An antibody Fv against a TIGR02530 family flagellar protein

The target is a TIGR02530 family flagellar biosynthesis protein from Pseudalkalibacillus, and the site is a helix with its neighboring loops. All structures and binding outcomes here are computed predictions, not experimental measurements.

Target, possibly one domain of the protein: MQRIYQSPITSSIQPNSKVVASNKRDTSTFKDYLHGQVKELKVSKHAGTRLAERNINIDQPTWDRISIKLSEANDKGIKDSLVLVGEAALVVNTDNNTVITAMNRKEASDHIFSNINGAIVLN

Starting Fv, with VH and VL each numbered sequentially: VH: QVQLVQSGAEVKKPGSSVKVSCKASGYTSSVGSIHWVRQAPGQGLEWIGYISTIDSYTEYNQNFKDKATITADESTNTAYMELSSLRSEDTAFYFCARFDNSGAYWGQGTTVTVSS VL: DIQLTQSPSSLSASVGDRVTMSCKSSQSVYSSYNGKNNLAWYQQKPGKAPKLLIYWADKLQSGVPSRFSGSGSGTDFTLTISSLQPEDIATYYCHQTKRGTTFGGGTKLEIK

Backbone model:
């Protein structure tokens, strides 16, 4: 399940998401990703280890969606984003396009994120 | 281990619609997508689109965006593809598939035949 | 879009022959998400779903005979059958999942 038309949870969270709202016109942004105009995320060794330890499996189309939304978020000035995707939570730096760390959603509910200026929910 | 089981063959008249189901078993916590692929008689594999298993987000091959509608029912672990305004050119095998990092799982295929 | 070009489009060989076929992509299929070349090879017989032979360019799927092997990286990939068997008559497809989903046009393999 993807969130481009957005779940009810995120509809009010995207007030200034011109780039995210243009995801209803997703074929153009998805085309930009396919043509290499939207950069692929880097997964840090730390984040990769944590994903493996937690048995969190994210397929390529879902990674592609995350990358596209983070490119859109970066265009809006979001620097460090929390990404909630299914049962996973990722912390991503949008300037260096890197997944910094990962945890399962249950861990995230008890965690305090102090340096996040944006959130993306794929639920 | 994921298994995908599709609904049976369909014979339809031009102008009608058809809905093919794809029931998945074995994916309890995976973040992934169910893809639909067409193969016309004697032809190669043609990607139609996918639906995300977490929030029903869809992407379509541009050639199919006005032909196919992909949906899912999370409570039954079943994805659906509806083909509208059927024409004889829509006669094909239709597969659902899941492409994980280290594996690929295909449904058995559903023949859709469109004839007067 | 990552385009996949398979060659040859068809080929004919005798039982016991070493067979190779090529898949070339318009862009690298390497992904930092898994550290792999996200290229798979499938065997398809008429009326059947494709069967996965090779994933990550060179990993043999469980249950697939060891006469099948894959090689290559980046944009150039090869499927090899070391000693062709009669049951290997099929069409072979390459498939990438690095960006979107793309299938090659197929290589039809026949026995002389």
């Amino acid at each position: 399940m993807q969130r481009i038309y957005q779940s009810p949870i995120t509809s009010s969270i995207q007030p200034n998401s011109k780039v995210v709202a243009s995801n209803k016109r997703d074929t153009s942004t998805f085309k930009d990703y396919l043509h290499g105009q939207v950069k692929e995320l880097k997964v840090s060794k730390h984040a990769g280890t944590r994903l493996a330890e937690r048995n969190i499996n994210i397929d390529q189309p879902t990674w592609d969606r995350i990358s596209i939304k983070l490119s859109e978020a970066n265009d809006k000035g979001i620097k460090d984003s929390l990404v909630l995707v299914g049962e996973a939570a990722l912390v991503v730096n949008t300037d260096n396009n890197t997944v910094i760390t990962a945890m399962n959603r249950k861990e995230a509910s008890d965690h305090i994120f102090s340096n996040i200026n944006g959130a993306i929910v794929l639920n | 281990q994921v298994q995908l089981v599709q609904s049976g063959a369909e014979v339809k008249k031009p102008g009608s619609s058809v809905k093919v189901s794809c029931k998945a078993s074995g994916y309890t916590s995976s973040v992934g997508s169910i893809h639909w692929v067409r193969q016309a008689p004697g032809q190669g594999l043609e990607w139609i689109g996918y639906i995300s298993t977490i929030d029903s987000y869809t992407e379509y091959n541009q050639n199919f965006k006005d032909k196919a509608t992909i949906t899912a029912d999370e409570s039954t672990n079943t994805a659906y593809m509806e083909l509208s305004s059927l024409r004889s050119e829509d006669t094909a095998f239709y597969f659902c598939a899941r492409f994980d990092n280290s594996g690929a799982y295909w449904g058995q295929g559903t023949t859709v035949t469109v004839s007067s | 879009d990552i385009q996949l070009t398979q060659s040859p489009s068809s080929l004919s060989a005798s039982v016991g022959d070493r067979v190779t076929m090529s898949c070339k992509s318009s862009q690298s299929v390497y992904s930092s998400y898994n550290g792999k070349n996200n290229l798979a090879w499938y065997q398809q017989k008429p009326g059947k779903a494709p069967k996965l032979l090779i994933y990550w360019a060179d990993k043999l799927q469980s249950g697939v005979p060891s006469r099948f092997s894959g090689s290559g990286s980046g944009t150039d990939f090869t499927l090899t059958i070391s000693s062709l068997q009669p049951e290997d008559i099929a069409t072979y497809y390459c498939h990438q999942t690095k960006r979107g989903t793309t299938f090659g046009g197929g290589t039809k393999l026949e026995i002389k």

At the start, VH Val31 and Ser33 hydrogen-bond to the target loop bearing Asn57 and Asp59. On the target helix, VH Tyr50 rests against Pro61, while VH Asp55 and Tyr57 meet Arg65. VL Tyr33 lies against target Glu40, Leu41, Gln60 and Trp63. Each mutant is built on and compared with the baseline, the best design so far.

With VH Tyr57 to Ser, the Fv likely ranks below the baseline as a binder. Serine is too short to replace the ring lying against target Arg65, a plausible cause, although the mutant has no reliable pose to inspect.

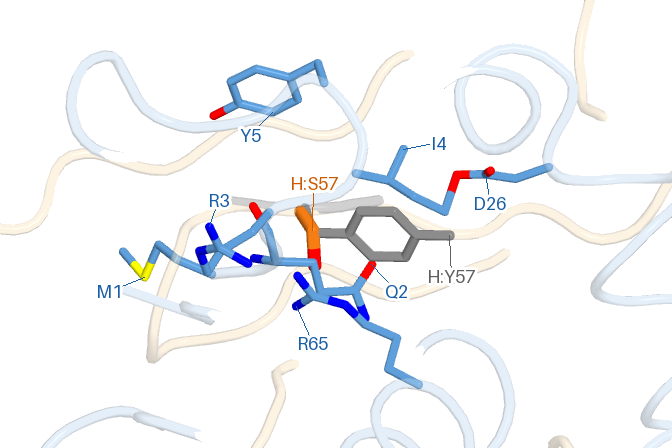
VH Tyr57 (gray) to Ser (orange) is overlaid on the earlier pose, with target residues including Asp26 and Arg65 in blue. Each close-up shows one of several predicted models, with close polar atoms joined by dashes; the text follows the consensus of the predictions, so the two can differ.

The thing to know about VH Ser33 to Asn with VH Tyr57 to His is that the pair weakens the predicted interaction. The serine hydrogen-bonds to target Asp59 and the tyrosine covers target Arg65. Disturbing either could be responsible, and the new contacts are uncertain.

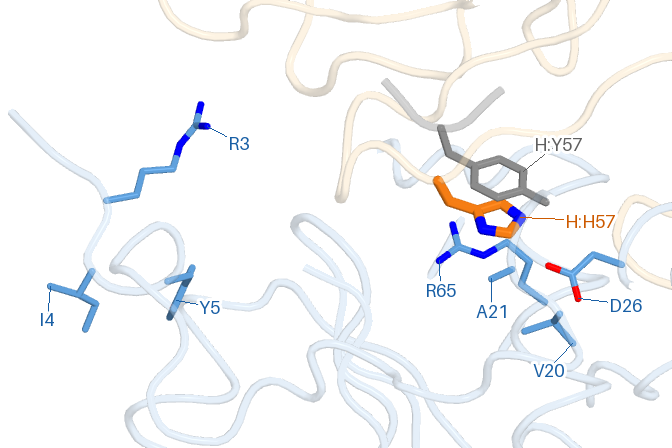
VH Tyr57 to His is shown with target Tyr5, Asp26 and Arg65.

What VH Ser52 to Tyr and VH Asn101 to Trp produce together is weaker modelled binding. The serine only grazes target Arg65, and the asparagine target Ile58 and Asp59. Large rings may crowd these margins, but no dependable pose confirms it.

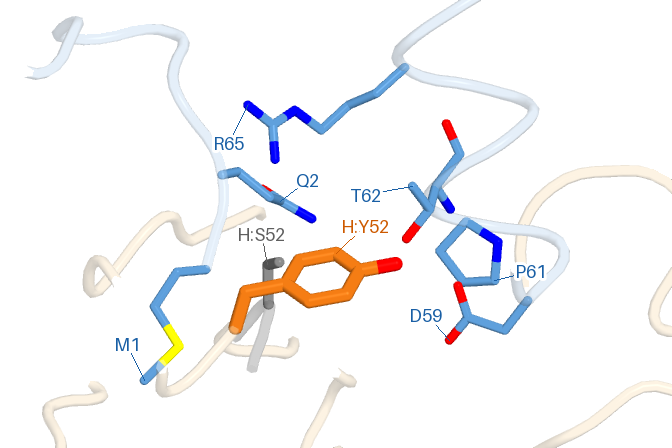
VH Ser52 to Tyr is overlaid on the earlier pose near target Pro61, Thr62 and Arg65.

VH Tyr57 to Phe is classed by prediction as affinity-reducing. The ring that meets target Arg65 survives, yet the placement of the Fv becomes doubtful. The hydroxyl therefore seems to matter, though the starting contacts do not show why.

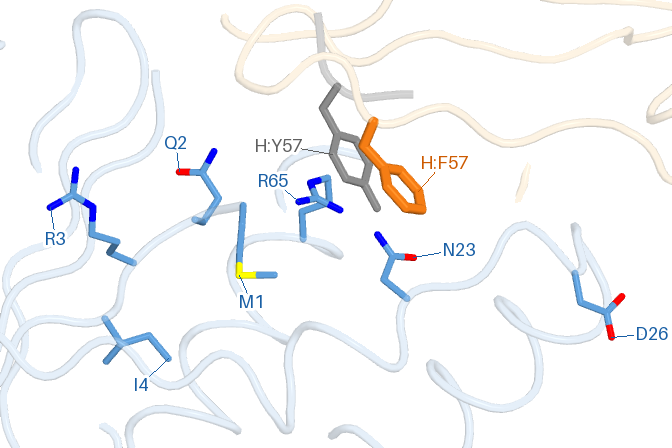
VH Tyr57 to Phe appears with target Asn23, Asp26 and Arg65.

The model says VH Tyr50 to Val weakens the interface. Aromatic faces pack well against proline, and valine probably cannot reach target Pro61 as the tyrosine does. Its own contacts remain unresolved.

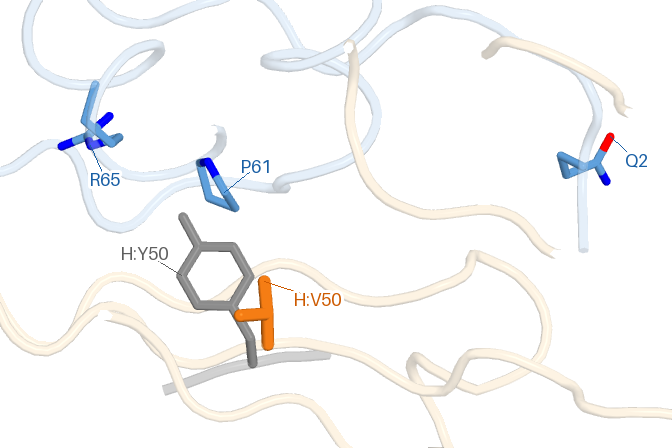
VH Tyr50 to Val is shown with target Gln2, Pro61 and Arg65.

The mutant combining VH Ser30 to Leu, Val31 to Leu and Tyr57 to Phe seems, in the prediction, to bind less strongly than the baseline. The serine brushes target Asn57, while the valine pairs its backbone with target Asn57 and Asp59 and leans on Thr62. No clear pose emerges, and because the phenylalanine is unfavorable alone, the leucines cannot be judged.

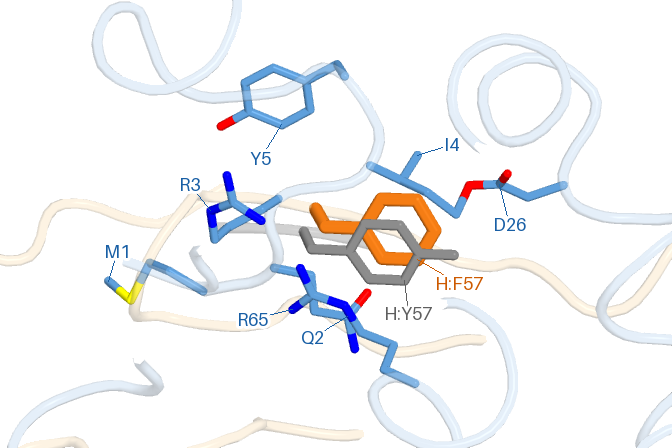
VH Tyr57 to Phe is overlaid on the earlier pose near target Tyr5, Asp26 and Arg65.

With VH Tyr50 to Trp, the Fv is expected to rank below the baseline. Packing on target Pro61 gives way to an uncertain arrangement. Since valine also fares worse, this spot appears to suit the particular size and shape of tyrosine.

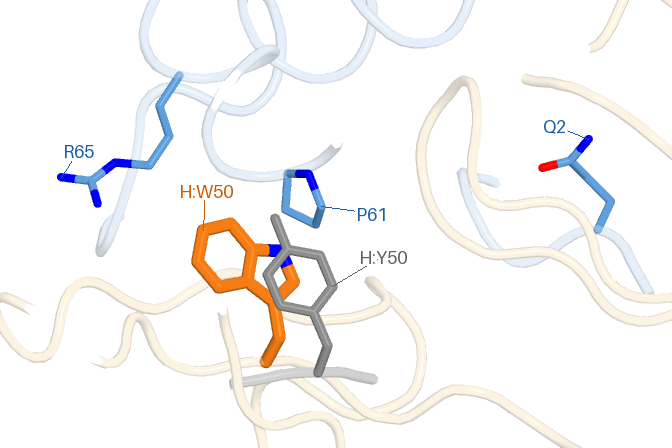
VH Tyr50 to Trp appears with target Gln2, Pro61 and Arg65.

The main point about VL Asn34 to Phe is that it weakens the computed interaction. The asparagine has no lasting target contact and the mutant cannot be placed reliably, so the contacts leave this unexplained.

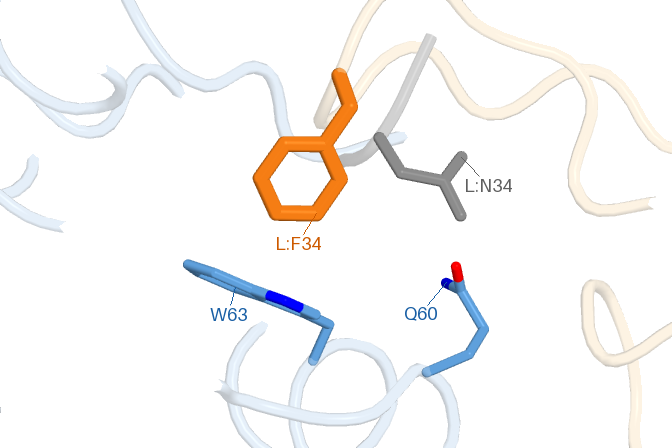
VL Asn34 to Phe is shown with target Gln60 and Trp63.

Together, VH Val31 to Asp, Gly32 to Pro and Ser52 to Asp produce weaker predicted binding. The valine and glycine lie by target Asp59, where a new carboxylate could be repelled and proline could distort the hydrogen-bonding backbone. Without a settled pose or separate mutants, both ideas remain conjecture.

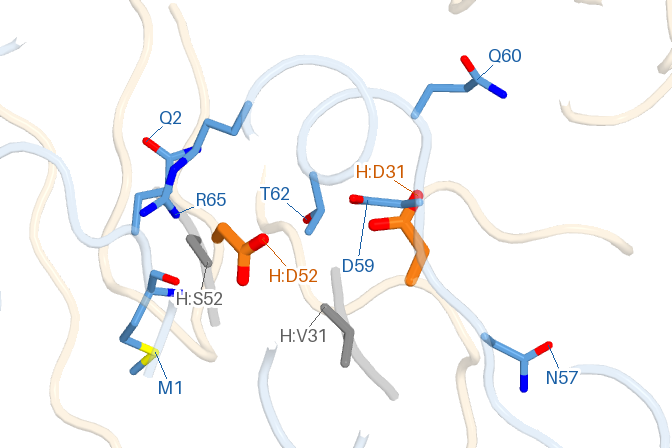
VH Val31 to Asp and Ser52 to Asp are overlaid on the earlier pose near target Asn57, Asp59 and Arg65.

VH Tyr57 to Ser with VH Thr58 to Tyr is predicted to be affinity-reducing. The threonine has no regular target partner, and the new pose is uncertain. A tyrosine one position along apparently cannot make up for the one taken from target Arg65.

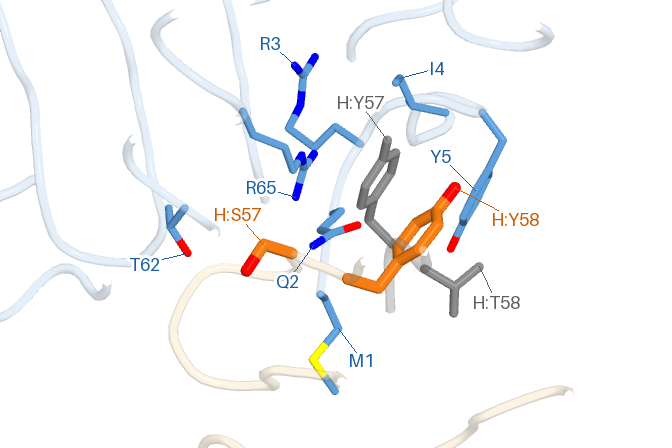
VH Tyr57 to Ser and Thr58 to Tyr are overlaid on the earlier pose near target Thr62 and Arg65.

The model says VH Gly32 to Asn greatly strengthens the interface, and this mutant becomes the baseline. Like the glycine, the asparagine only skims target Asp59, but the pose shifts. VH Ser33 now packs against target Pro61, VH Trp47 against target Phe30, and VL Asp1 against target Leu34. In exchange, VH Ile54 leaves target Val85, VL Tyr33 leaves target Glu40, and VL Ser31 loses its hydrogen bond to target Gln60. The benefit looks indirect: replacing flexible glycine may steady the loop in a better-fitting shape.

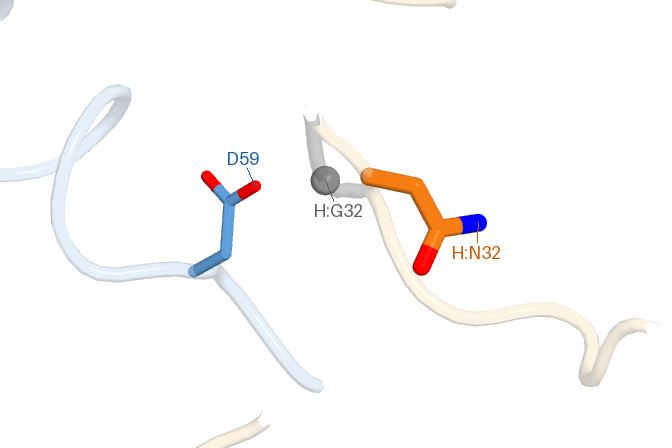
VH Gly32 to Asn is shown with target Asp59.

The mutant with VL Gly35 to Asn and VL Arg99 to Lys seems, as modelled, to bind about as strongly as the baseline, and is not kept. Neither residue at VL position 35 holds the target steadily. The arginine hydrogen-bonds to the backbone of target Tyr33 and Val38 and rests on that tyrosine. Lysine loses the bonds but adds packing on target Leu34, perhaps an even trade.

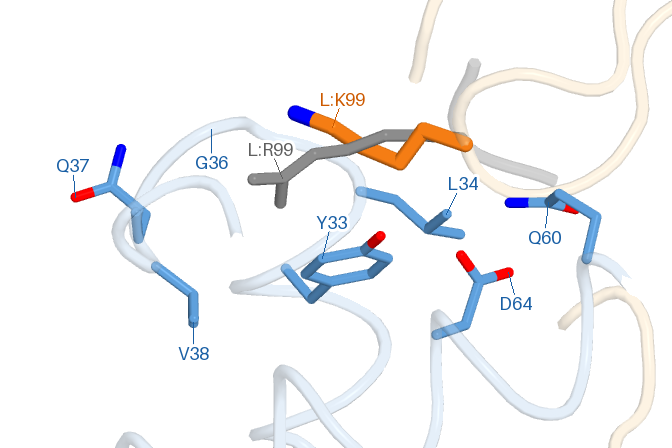
VL Arg99 to Lys appears with target Tyr33, Leu34 and Val38.

With VH Tyr57 to Asp, the Fv is predicted to rank far below the baseline. Aspartate could in principle pair with target Arg65, but no trustworthy pose results. Opposite charge seems a poor substitute for the broad packing surface of tyrosine.

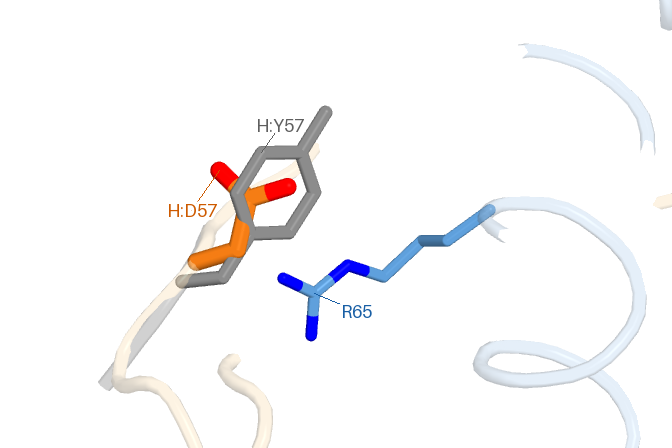
VH Tyr57 to Asp is overlaid on the earlier pose beside target Arg65.

The thing to know about VH Thr53 to Arg with VL Gly35 to Asn is that the pair strengthens the predicted interaction, and both enter the baseline. Neither old residue has a steady target partner. The arginine now brushes target Asn123, and the asparagine hydrogen-bonds to the backbone of target Val43, a natural use of an amide against a loop.

The pose also moves. VH Asn32 bonds to the backbone of target Asn57 and packs against Ile58, VH Val31 trades its backbone bond to target Asn57 for one to Thr62, and VH Trp47 and Glu59 leave target Phe30. Neither mutation can take sole credit, particularly as VL Asn35 makes no steady contact in its earlier pairing.

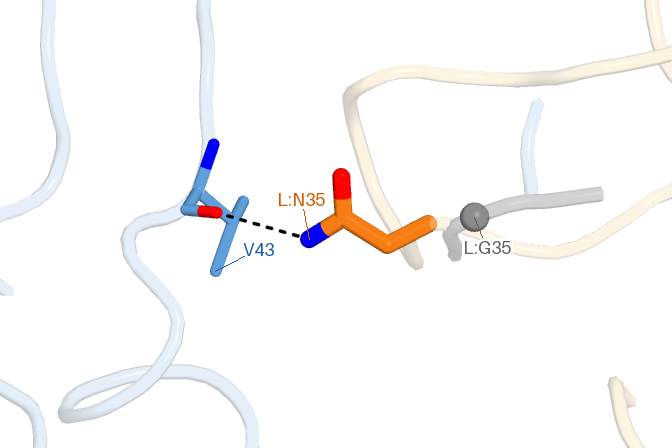
VL Gly35 to Asn is shown with target Val43.

What VH Ser56 to Gly, Tyr57 to Asp and Ser102 to Thr produce is far weaker computed binding. In this baseline the tyrosine packs against target Thr27 and Arg65 and hydrogen-bonds to the Thr27 backbone. Aspartate instead forms salt bridges with target Arg25 and Arg65, while contacts at the other two positions are unchanged. Among wider changes, VH Tyr50 gains a hydrogen bond to target Arg65 and VH Glu59 loses its salt bridge to target Lys31. The aspartate is the likeliest cause, given its effect alone.

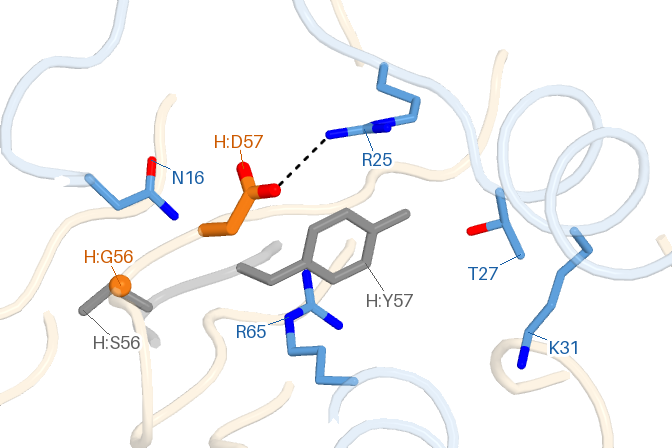
VH Tyr57 to Asp and Ser56 to Gly appear with target Arg25, Thr27 and Arg65.

The combination of VH Tyr27 to Met, VH Thr58 to Val and VL Thr101 to Ser is predicted to be affinity-enhancing, and all three are carried forward. VH Tyr27 lightly touches target Glu87, as VH Thr58 does target Lys24 and Thr27. None of the replacements keeps a steady target contact, and the bridge from VH Glu59 to target Lys31 disappears. The contacts do not explain the gain.

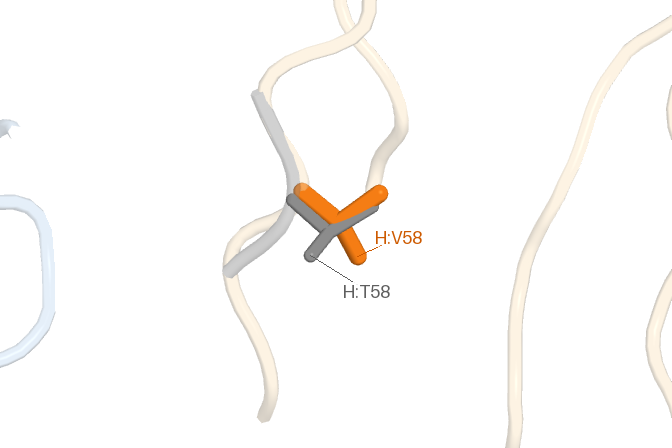
VH Thr58 to Val is shown with the old binder overlaid on the new pose and no target residue near enough to draw.

The model says VH Glu59 to Phe leaves the interface about as strong as before, so the baseline stands. Neither side chain engages the target consistently. Elsewhere, VH Ile54 hydrogen-bonds through its backbone to target Asn123, and VL Tyr33 and Lys98 reach target Glu40, without evident benefit.

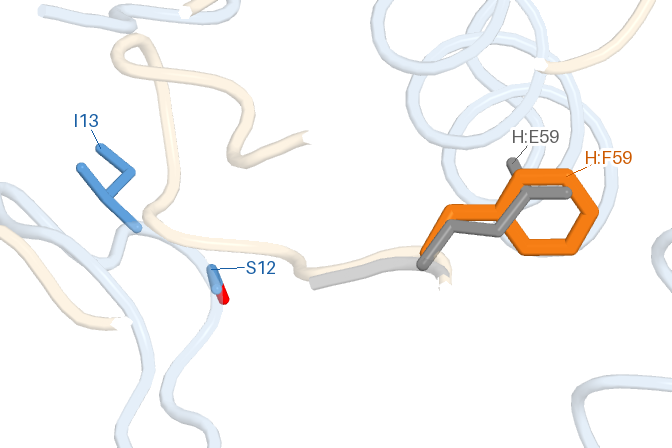
VH Glu59 to Phe appears with target Ser12 and Ile13.

The best design carries VH Tyr27 to Met, Gly32 to Asn, Thr53 to Arg and Thr58 to Val, with VL Gly35 to Asn and Thr101 to Ser. Its interface is modelled with confidence, and it is predicted to bind far better than the starting Fv.

Final Fv: VH: QVQLVQSGAEVKKPGSSVKVSCKASGMTSSVNSIHWVRQAPGQGLEWIGYISRIDSYVEYNQNFKDKATITADESTNTAYMELSSLRSEDTAFYFCARFDNSGAYWGQGTTVTVSS VL: DIQLTQSPSSLSASVGDRVTMSCKSSQSVYSSYNNKNNLAWYQQKPGKAPKLLIYWADKLQSGVPSRFSGSGSGTDFTLTISSLQPEDIATYYCHQTKRGSTFGGGTKLEIK

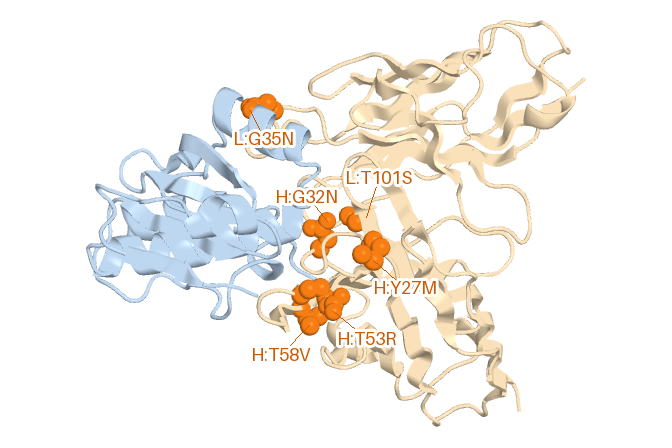
The final complex shows the target in pale blue and the binder in pale orange, with side chains that differ from the start as orange spheres.

Against the target loop from Asn57 to Asp59, the predictions favor compact hydrogen-bonding residues: VH Asn32, Ser33 and Asn101, with Asn32 the only mutation to help on its own. Along the helix, they favor VH Val31 and Ile54 against target Thr62, VH Tyr50 on target Pro61, and VH Tyr57 with acidic Asp55 around target Arg65. VL Tyr33 covers target Leu41, Gln60 and Trp63 and bonds to Asp64, polar VL Ser32 and Asn35 hold the target backbone at Leu41 and Val43, and VL Arg99 pairs with target Glu40.

The predictions disfavor every replacement tried for VH Tyr50 or Tyr57, above all aspartate at 57, even when it forms salt bridges. They also disfavor phenylalanine at VL position 34. Large rings at VH positions 52 and 101, and acid or proline at VH positions 31 and 32, are suspect too, though tested only in combination.